Student: The target is a bacterial ABM domain-containing protein, possibly just one domain of it. Where does the nanobody sit?

Target sequence: MLVITRFRVHDVEGFRDRAAAALEVFQARKGFLAADLERNLDDEELWVLVTRWRDVGSYRRALQGYESKLVVVPLLSEAFDEPSAYEDPALL

Starting nanobody: EVQLVESGGGVVQPGRSLRLSCAASGFTISKFSMHWVRQAPGKGLEWIGNIDTSGSTDRNPSLKSLVTISRDDSTNTLYLQMNSLRAEDTAIYYCARIVAADYDDPYGLTVYWGKGTLVTVSS

Tutor: It is modelled against a largely helical surface and its neighboring loops. All structures and outcomes here are computed, with each replacement judged from a predicted interface rather than measured. Numbering is sequential along each chain, without an antibody scheme. Each trial is compared with the best design so far, called the template.

Student: What happens with Asp58 to Ile, in the binder's CDR2?

Tutor: Predicted affinity falls. Asp58 forms a salt bridge with target Lys69, which a hydrocarbon side chain cannot make. That is a likely cause, though the variant has no reliable placement.

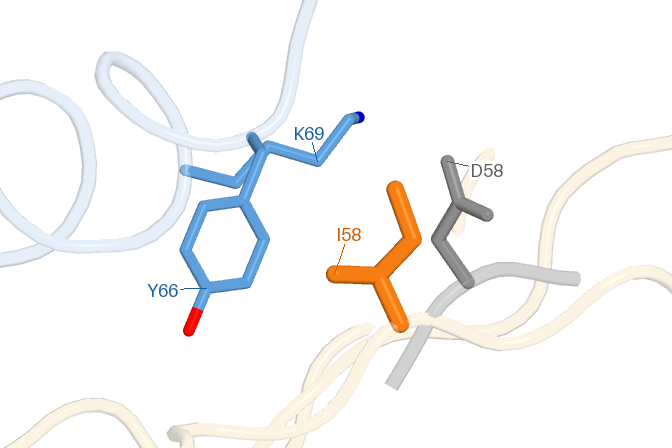
Asp58 to Ile near target Tyr66 and Lys69, with the old side chain gray, the new one orange and target residues blue. Only one of the repeated predictions is pictured each time, with dashes for its possible hydrogen bonds; some don't hold up in repeat predictions, and the text doesn't count them.

Student: And Ala101 to Gly, in CDR3?

Tutor: It is predicted to be tolerated, without a gain, so the template stays. Neither residue keeps steady contact with the target, suggesting the methyl group matters little in this template.

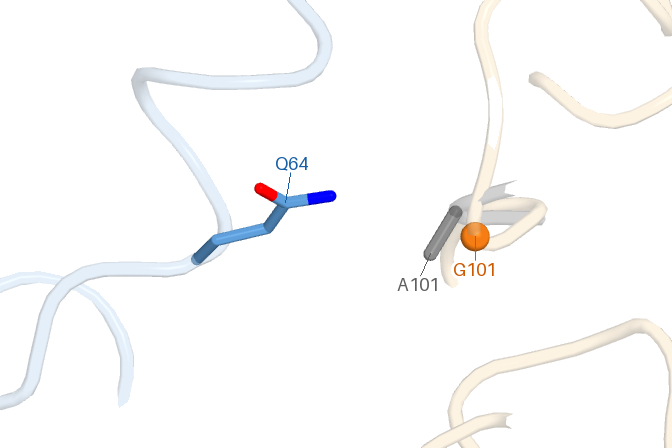
Ala101 to Gly beside target Gln64.

Student: What about Asp58 to Lys?

Tutor: The calculation disfavors it. Its binding geometry is uncertain, but exchanging the acidic partner of target Lys69 for another positive charge plausibly turns attraction into repulsion.

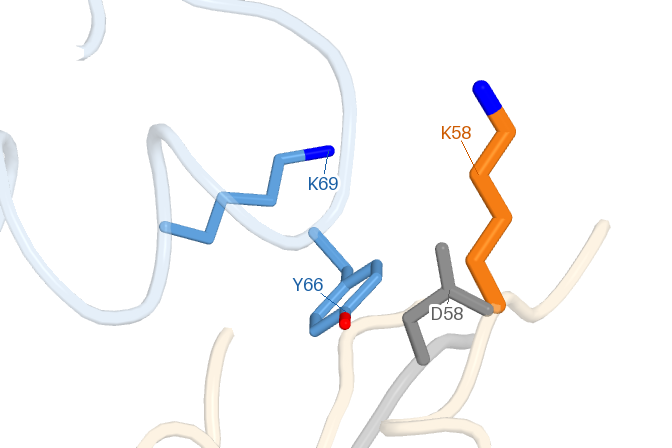
Asp58 to Lys with target Tyr66 and Lys69.

Student: How does Leu109 to Gln fare in CDR3?

Tutor: It is expected to reduce affinity. Leu109 rests against target Arg60 and Ala85, and a polar amide may suit their nonpolar portions less well. The new contacts cannot be assigned reliably.

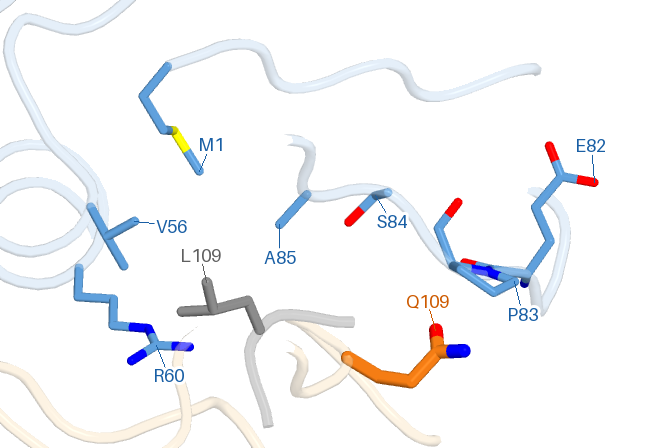
Leu109 to Gln among target residues including Val56, Arg60 and Ala85.

Student: What does His35 to Phe do in CDR1?

Tutor: It is predicted to be damaging. His35 lies against target Lys69, where its compact, polar ring may fit better than a larger hydrophobic one. The variant's pose is too uncertain to confirm this.

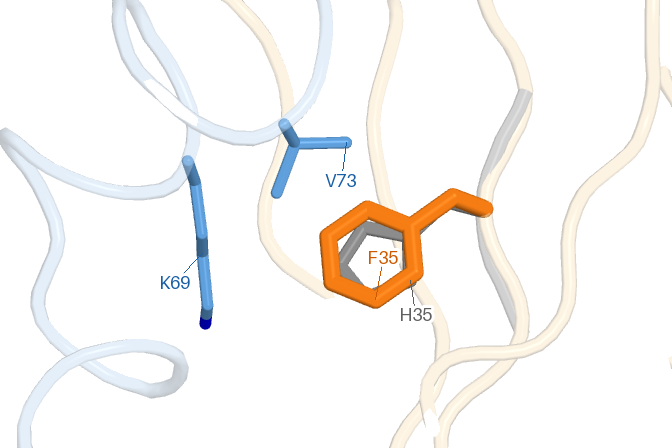
His35 to Phe, laid onto the template's pose, near target Lys69 and Val73.

Student: And Asp58 to Trp?

Tutor: This is expected to be a weaker binder, and its placement is unresolved. Ile, Lys and Trp differ widely, yet all lack the negative charge that pairs with target Lys69, pointing to the salt bridge as the shared loss.

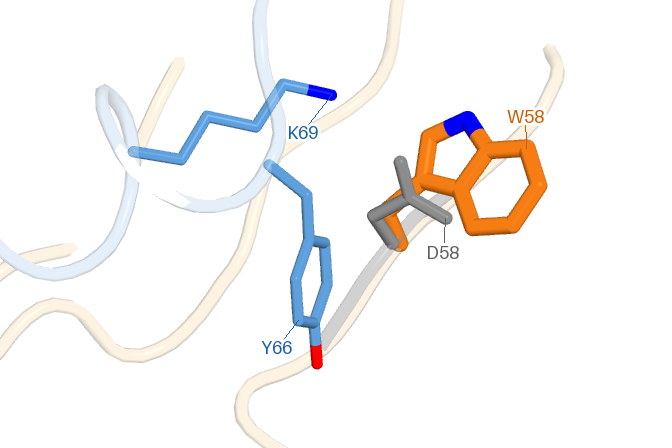
Asp58 to Trp, overlaid on the template's pose, beside target Tyr66 and Lys69.

Student: What comes of Thr110 to Gln, in CDR3?

Tutor: Predicted affinity rises, and this becomes the template. Thr110 touches target Glu82 and Pro83 and hydrogen-bonds to the backbone of target Ser84. Gln keeps that packing but bonds to target Asp81 instead. Its longer reach may offer this acidic loop a better-placed donor.

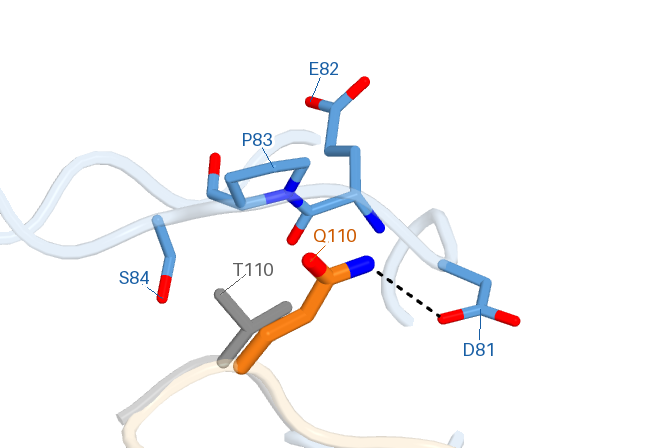
Thr110 to Gln with target Asp81, Glu82, Pro83 and Ser84.

Student: How about Leu109 to Pro?

Tutor: Predicted affinity falls sharply. In this template, Leu109 nestles against target Val56, Arg60 and Ala85. Proline is shorter and restricts the backbone, so it may spoil both packing and loop shape, although no dependable pose emerges.

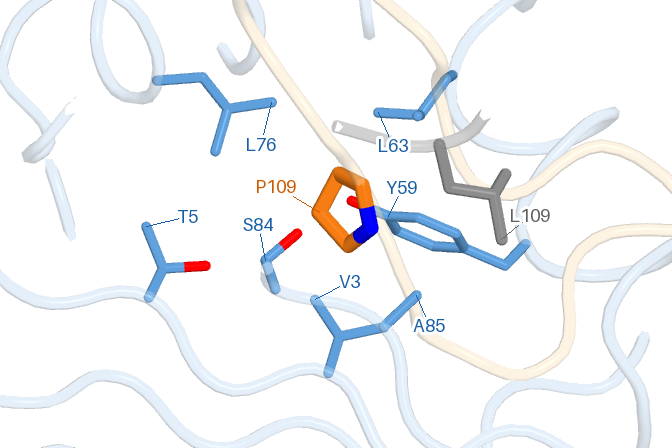
Leu109 to Pro, laid onto the template's pose, with target residues including Tyr59, Leu63 and Ala85.

Student: And Tyr107 to Lys, also in CDR3?

Tutor: The calculation strongly disfavors it. Tyr107 has no persistent target contact here, and the variant cannot be placed with confidence, so contacts do not explain the result. The ring might support the loop's shape.

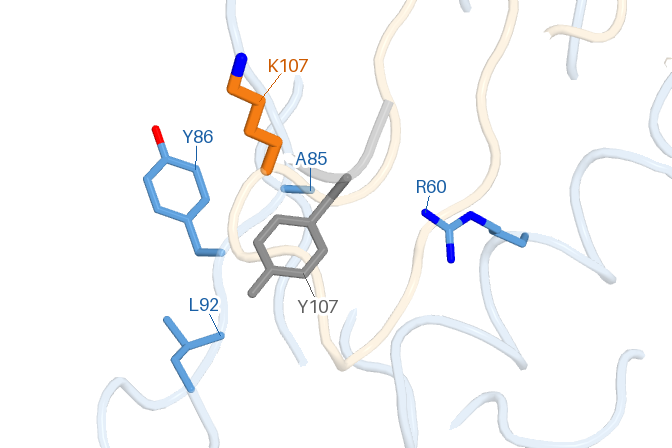
Tyr107 to Lys, overlaid on the template's pose, near target Arg60, Ala85, Tyr86 and Leu92.

Student: What does Val99 to Pro do in that loop?

Tutor: It is predicted to be highly advantageous and joins Gln110 in the template. Val99 leans on target Arg60, whereas Pro99 meets target Leu63 and makes a backbone hydrogen bond to target Gln64. The backbone of binder Asp105 also gains a bond to target Arg60. Proline may hold CDR3 in a shape that presents its backbone well.

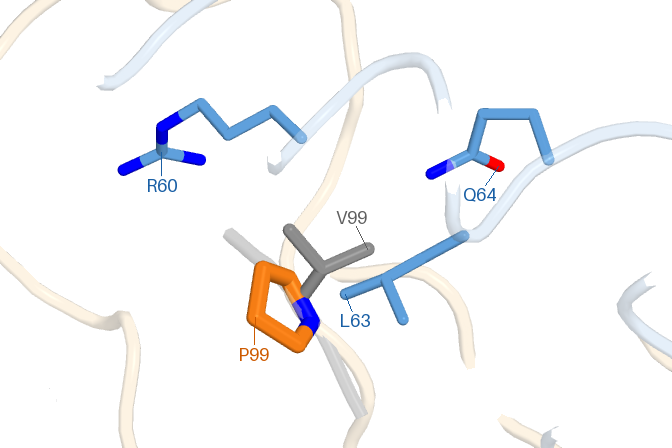
Val99 to Pro with target Arg60, Leu63 and Gln64.

Student: What about its neighbor, Ile98 to Met?

Tutor: Predicted affinity is about level, so the template keeps Ile. Met retains contact with target Leu63 and adds target Val73. However, binder Ala101 loses contact with target Arg61, and framework Trp113 loses its hydrogen bond to the backbone of target Leu76. These changes may cancel.

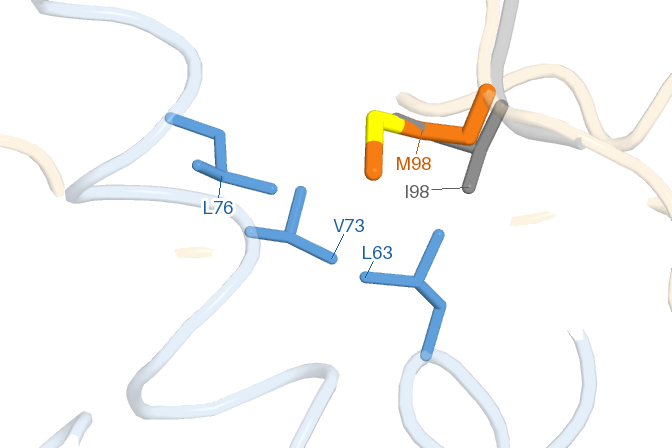
Ile98 to Met near target Leu63, Val73 and Leu76.

Student: And Gly108 to Tyr, in CDR3?

Tutor: It is expected to reduce affinity greatly. Gly108 only grazes target Arg60, and Tyr finds no lasting contact, which hardly explains so large an effect. Perhaps the loop needs glycine's small size or backbone freedom.

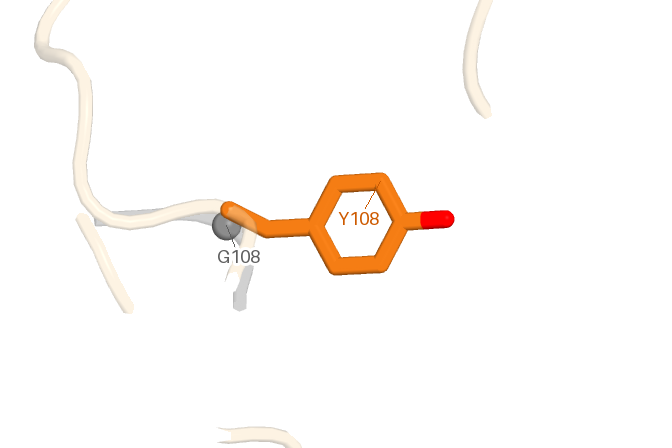
Gly108 to Tyr, with no target residue close enough to be drawn.

Student: How does His35 to Met fare?

Tutor: It is predicted to be very damaging. His35 now touches target Lys69 and Val73, while Met keeps only Val73. The salt bridge from binder Asp58 to target Lys69 disappears, as do the contacts of framework Leu45 with target Ser77 and framework Asn60 with target Leu70. Taken with the Phe trial, this suggests histidine helps organize the surrounding interface.

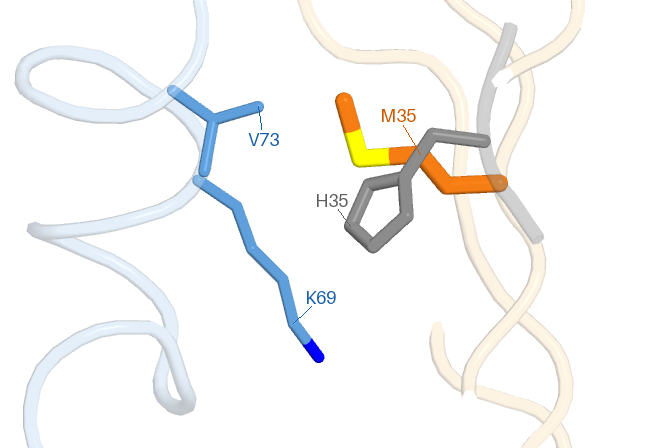
His35 to Met beside target Lys69 and Val73.

Student: What if Ala101 to Pro comes with Tyr103 to Asp, both in CDR3?

Tutor: The pair is strongly disfavored by the calculation. Pro keeps alanine's contacts with target Arg61 and Gln64, while position 103 trades a backbone hydrogen bond to target Arg60 for a salt bridge. Binder Ser33 gains a hydrogen bond to target Gln64, and binder Ile98 reaches target Val73. These apparent gains leave the result unexplained, and neither replacement can be blamed alone.

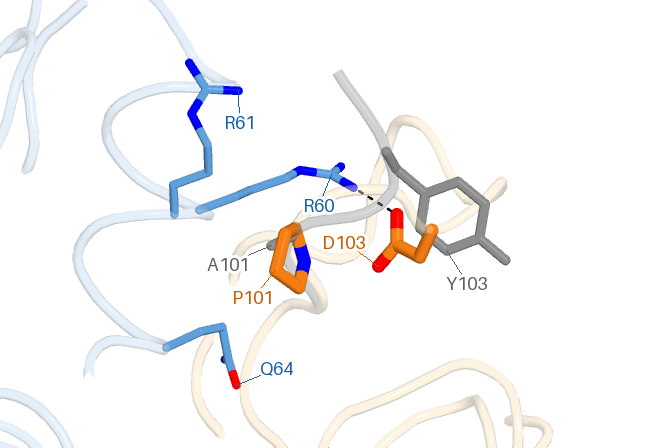
Ala101 to Pro and Tyr103 to Asp with target Arg60, Arg61 and Gln64.

Student: And Ala100 to Thr, in the same loop?

Tutor: A much weaker binder is expected. The backbone of Ala100 hydrogen-bonds to target Arg60, whereas Thr merely brushes target Arg60 and Gln64. A bigger side chain may displace that backbone. Binder Trp113 also loses its bond to target Leu76, though that loss is tolerated in the Met98 trial.

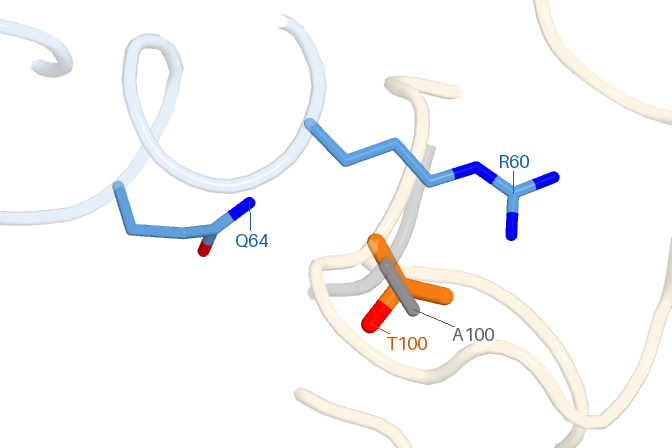
Ala100 to Thr near target Arg60 and Gln64.

Student: What about Arg59 to Tyr in CDR2, together with Ala101 to Asp?

Tutor: Predicted affinity falls. Either residue at binder position 59 only skims target Tyr66. Asp101 keeps alanine's contact with target Gln64 but loses target Arg61, despite their opposite charges, and binder Trp113 again loses its bond to target Leu76. The two replacements' effects cannot be separated.

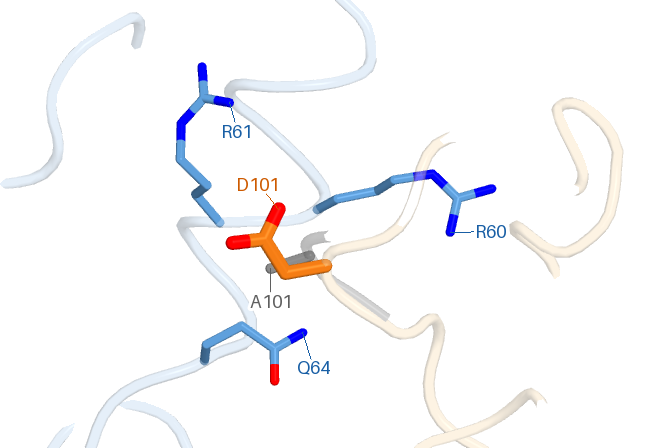
Ala101 to Asp with target Arg60, Arg61 and Gln64.

Student: How do Ala100 to Tyr and Tyr112 to Glu fare together in CDR3?

Tutor: They are predicted to be severely damaging, and the resulting pose is unreliable. In the template, the Ala100 backbone bonds to target Arg60, while Tyr112 has only glancing contact with target Asp81. Crowding at position 100 would fit the Thr trial, but Glu112 could also be repelled by that aspartate.

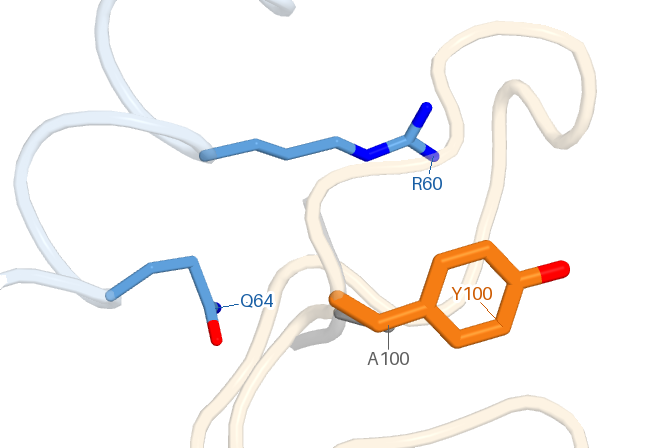
Ala100 to Tyr beside target Arg60 and Gln64.

Student: And Ile98 to Met with Val111 to Ile, also in CDR3?

Tutor: This combination is expected to enhance affinity and becomes the template. Position 98 stays against target Leu63. Val111 scarcely reaches target Leu76 and Asp81, whereas the larger Ile settles against Leu76. Binder Ala101 and Trp113 lose the same interactions as with Met98 alone. Since that single replacement is neutral, better hydrophobic packing by Ile111 probably makes the difference, though it may depend on Met98.

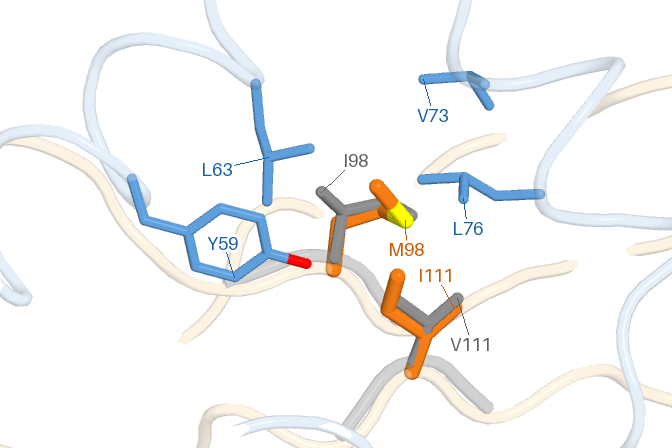
Ile98 to Met and Val111 to Ile among target Tyr59, Leu63, Val73 and Leu76.

Student: What does Gln110 to Arg do?

Tutor: Predicted affinity hardly changes, so Gln stays. Arg preserves the packing with target Glu82 and Pro83, adding a salt bridge to target Asp81 and a hydrogen bond to its backbone. Binder Leu109 gains contact with target Tyr59, but binder Asp58 loses a hydrogen bond to target Tyr66. That loss, or the cost of stripping water from charged groups, may offset the gains.

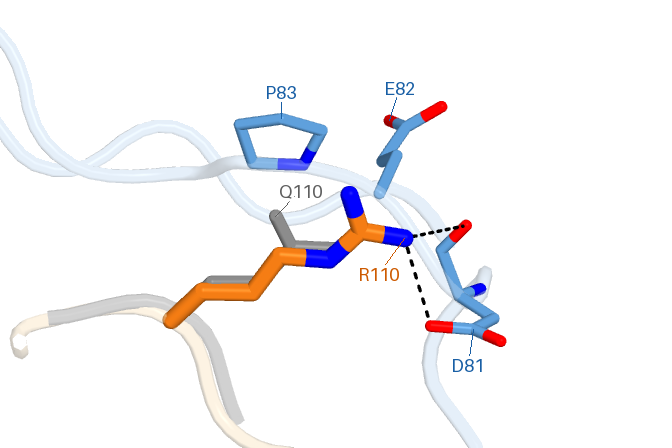
Gln110 to Arg with target Asp81, Glu82 and Pro83.

Student: Which design comes out best overall?

Tutor: The one carrying Ile98 to Met, Val99 to Pro, Thr110 to Gln and Val111 to Ile. It is expected to be a much stronger binder than the start, and its interface is predicted with confidence.

Final sequence: EVQLVESGGGVVQPGRSLRLSCAASGFTISKFSMHWVRQAPGKGLEWIGNIDTSGSTDRNPSLKSLVTISRDDSTNTLYLQMNSLRAEDTAIYYCARMPAADYDDPYGLQIYWGKGTLVTVSS

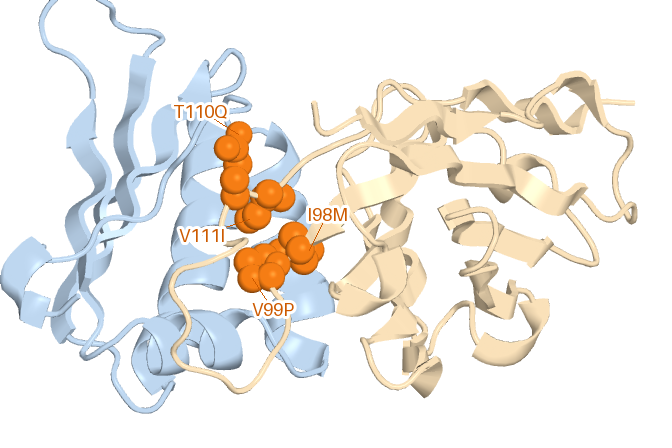
The whole final complex, with the target pale blue, the binder pale orange and side chains that differ from the start as orange spheres.

Student: So what does this target want from a binder?

Tutor: Around target Lys69, the predictions favor an acid at binder position 58 and histidine at 35, with binder Asn50 supplying a hydrogen bond. Framework Leu45, Trp47, Asn60, Pro61 and Trp113 cover the helical surface from target Tyr66 to Ser77, although no trial tests them.

In CDR3, they favor proline at 99 and hydrophobic side chains at 98, 109 and 111, meeting target Leu63, Val56 and Leu76 respectively. Position 110 suits a long polar residue, Gln or Arg, beside the target's acidic loop. Target Arg60 is held by the backbones of binder Ala100, Tyr103, Asp105 and Tyr107, so loop shape appears central, which argues for keeping Ala100, Tyr107 and Gly108.

The predictions disfavor removing the acid at binder position 58, putting Phe or Met at 35, Lys at 107 or Gln or Pro at 109, and adding bulk at 100 or 108. A new salt bridge alone is no assurance of higher predicted affinity.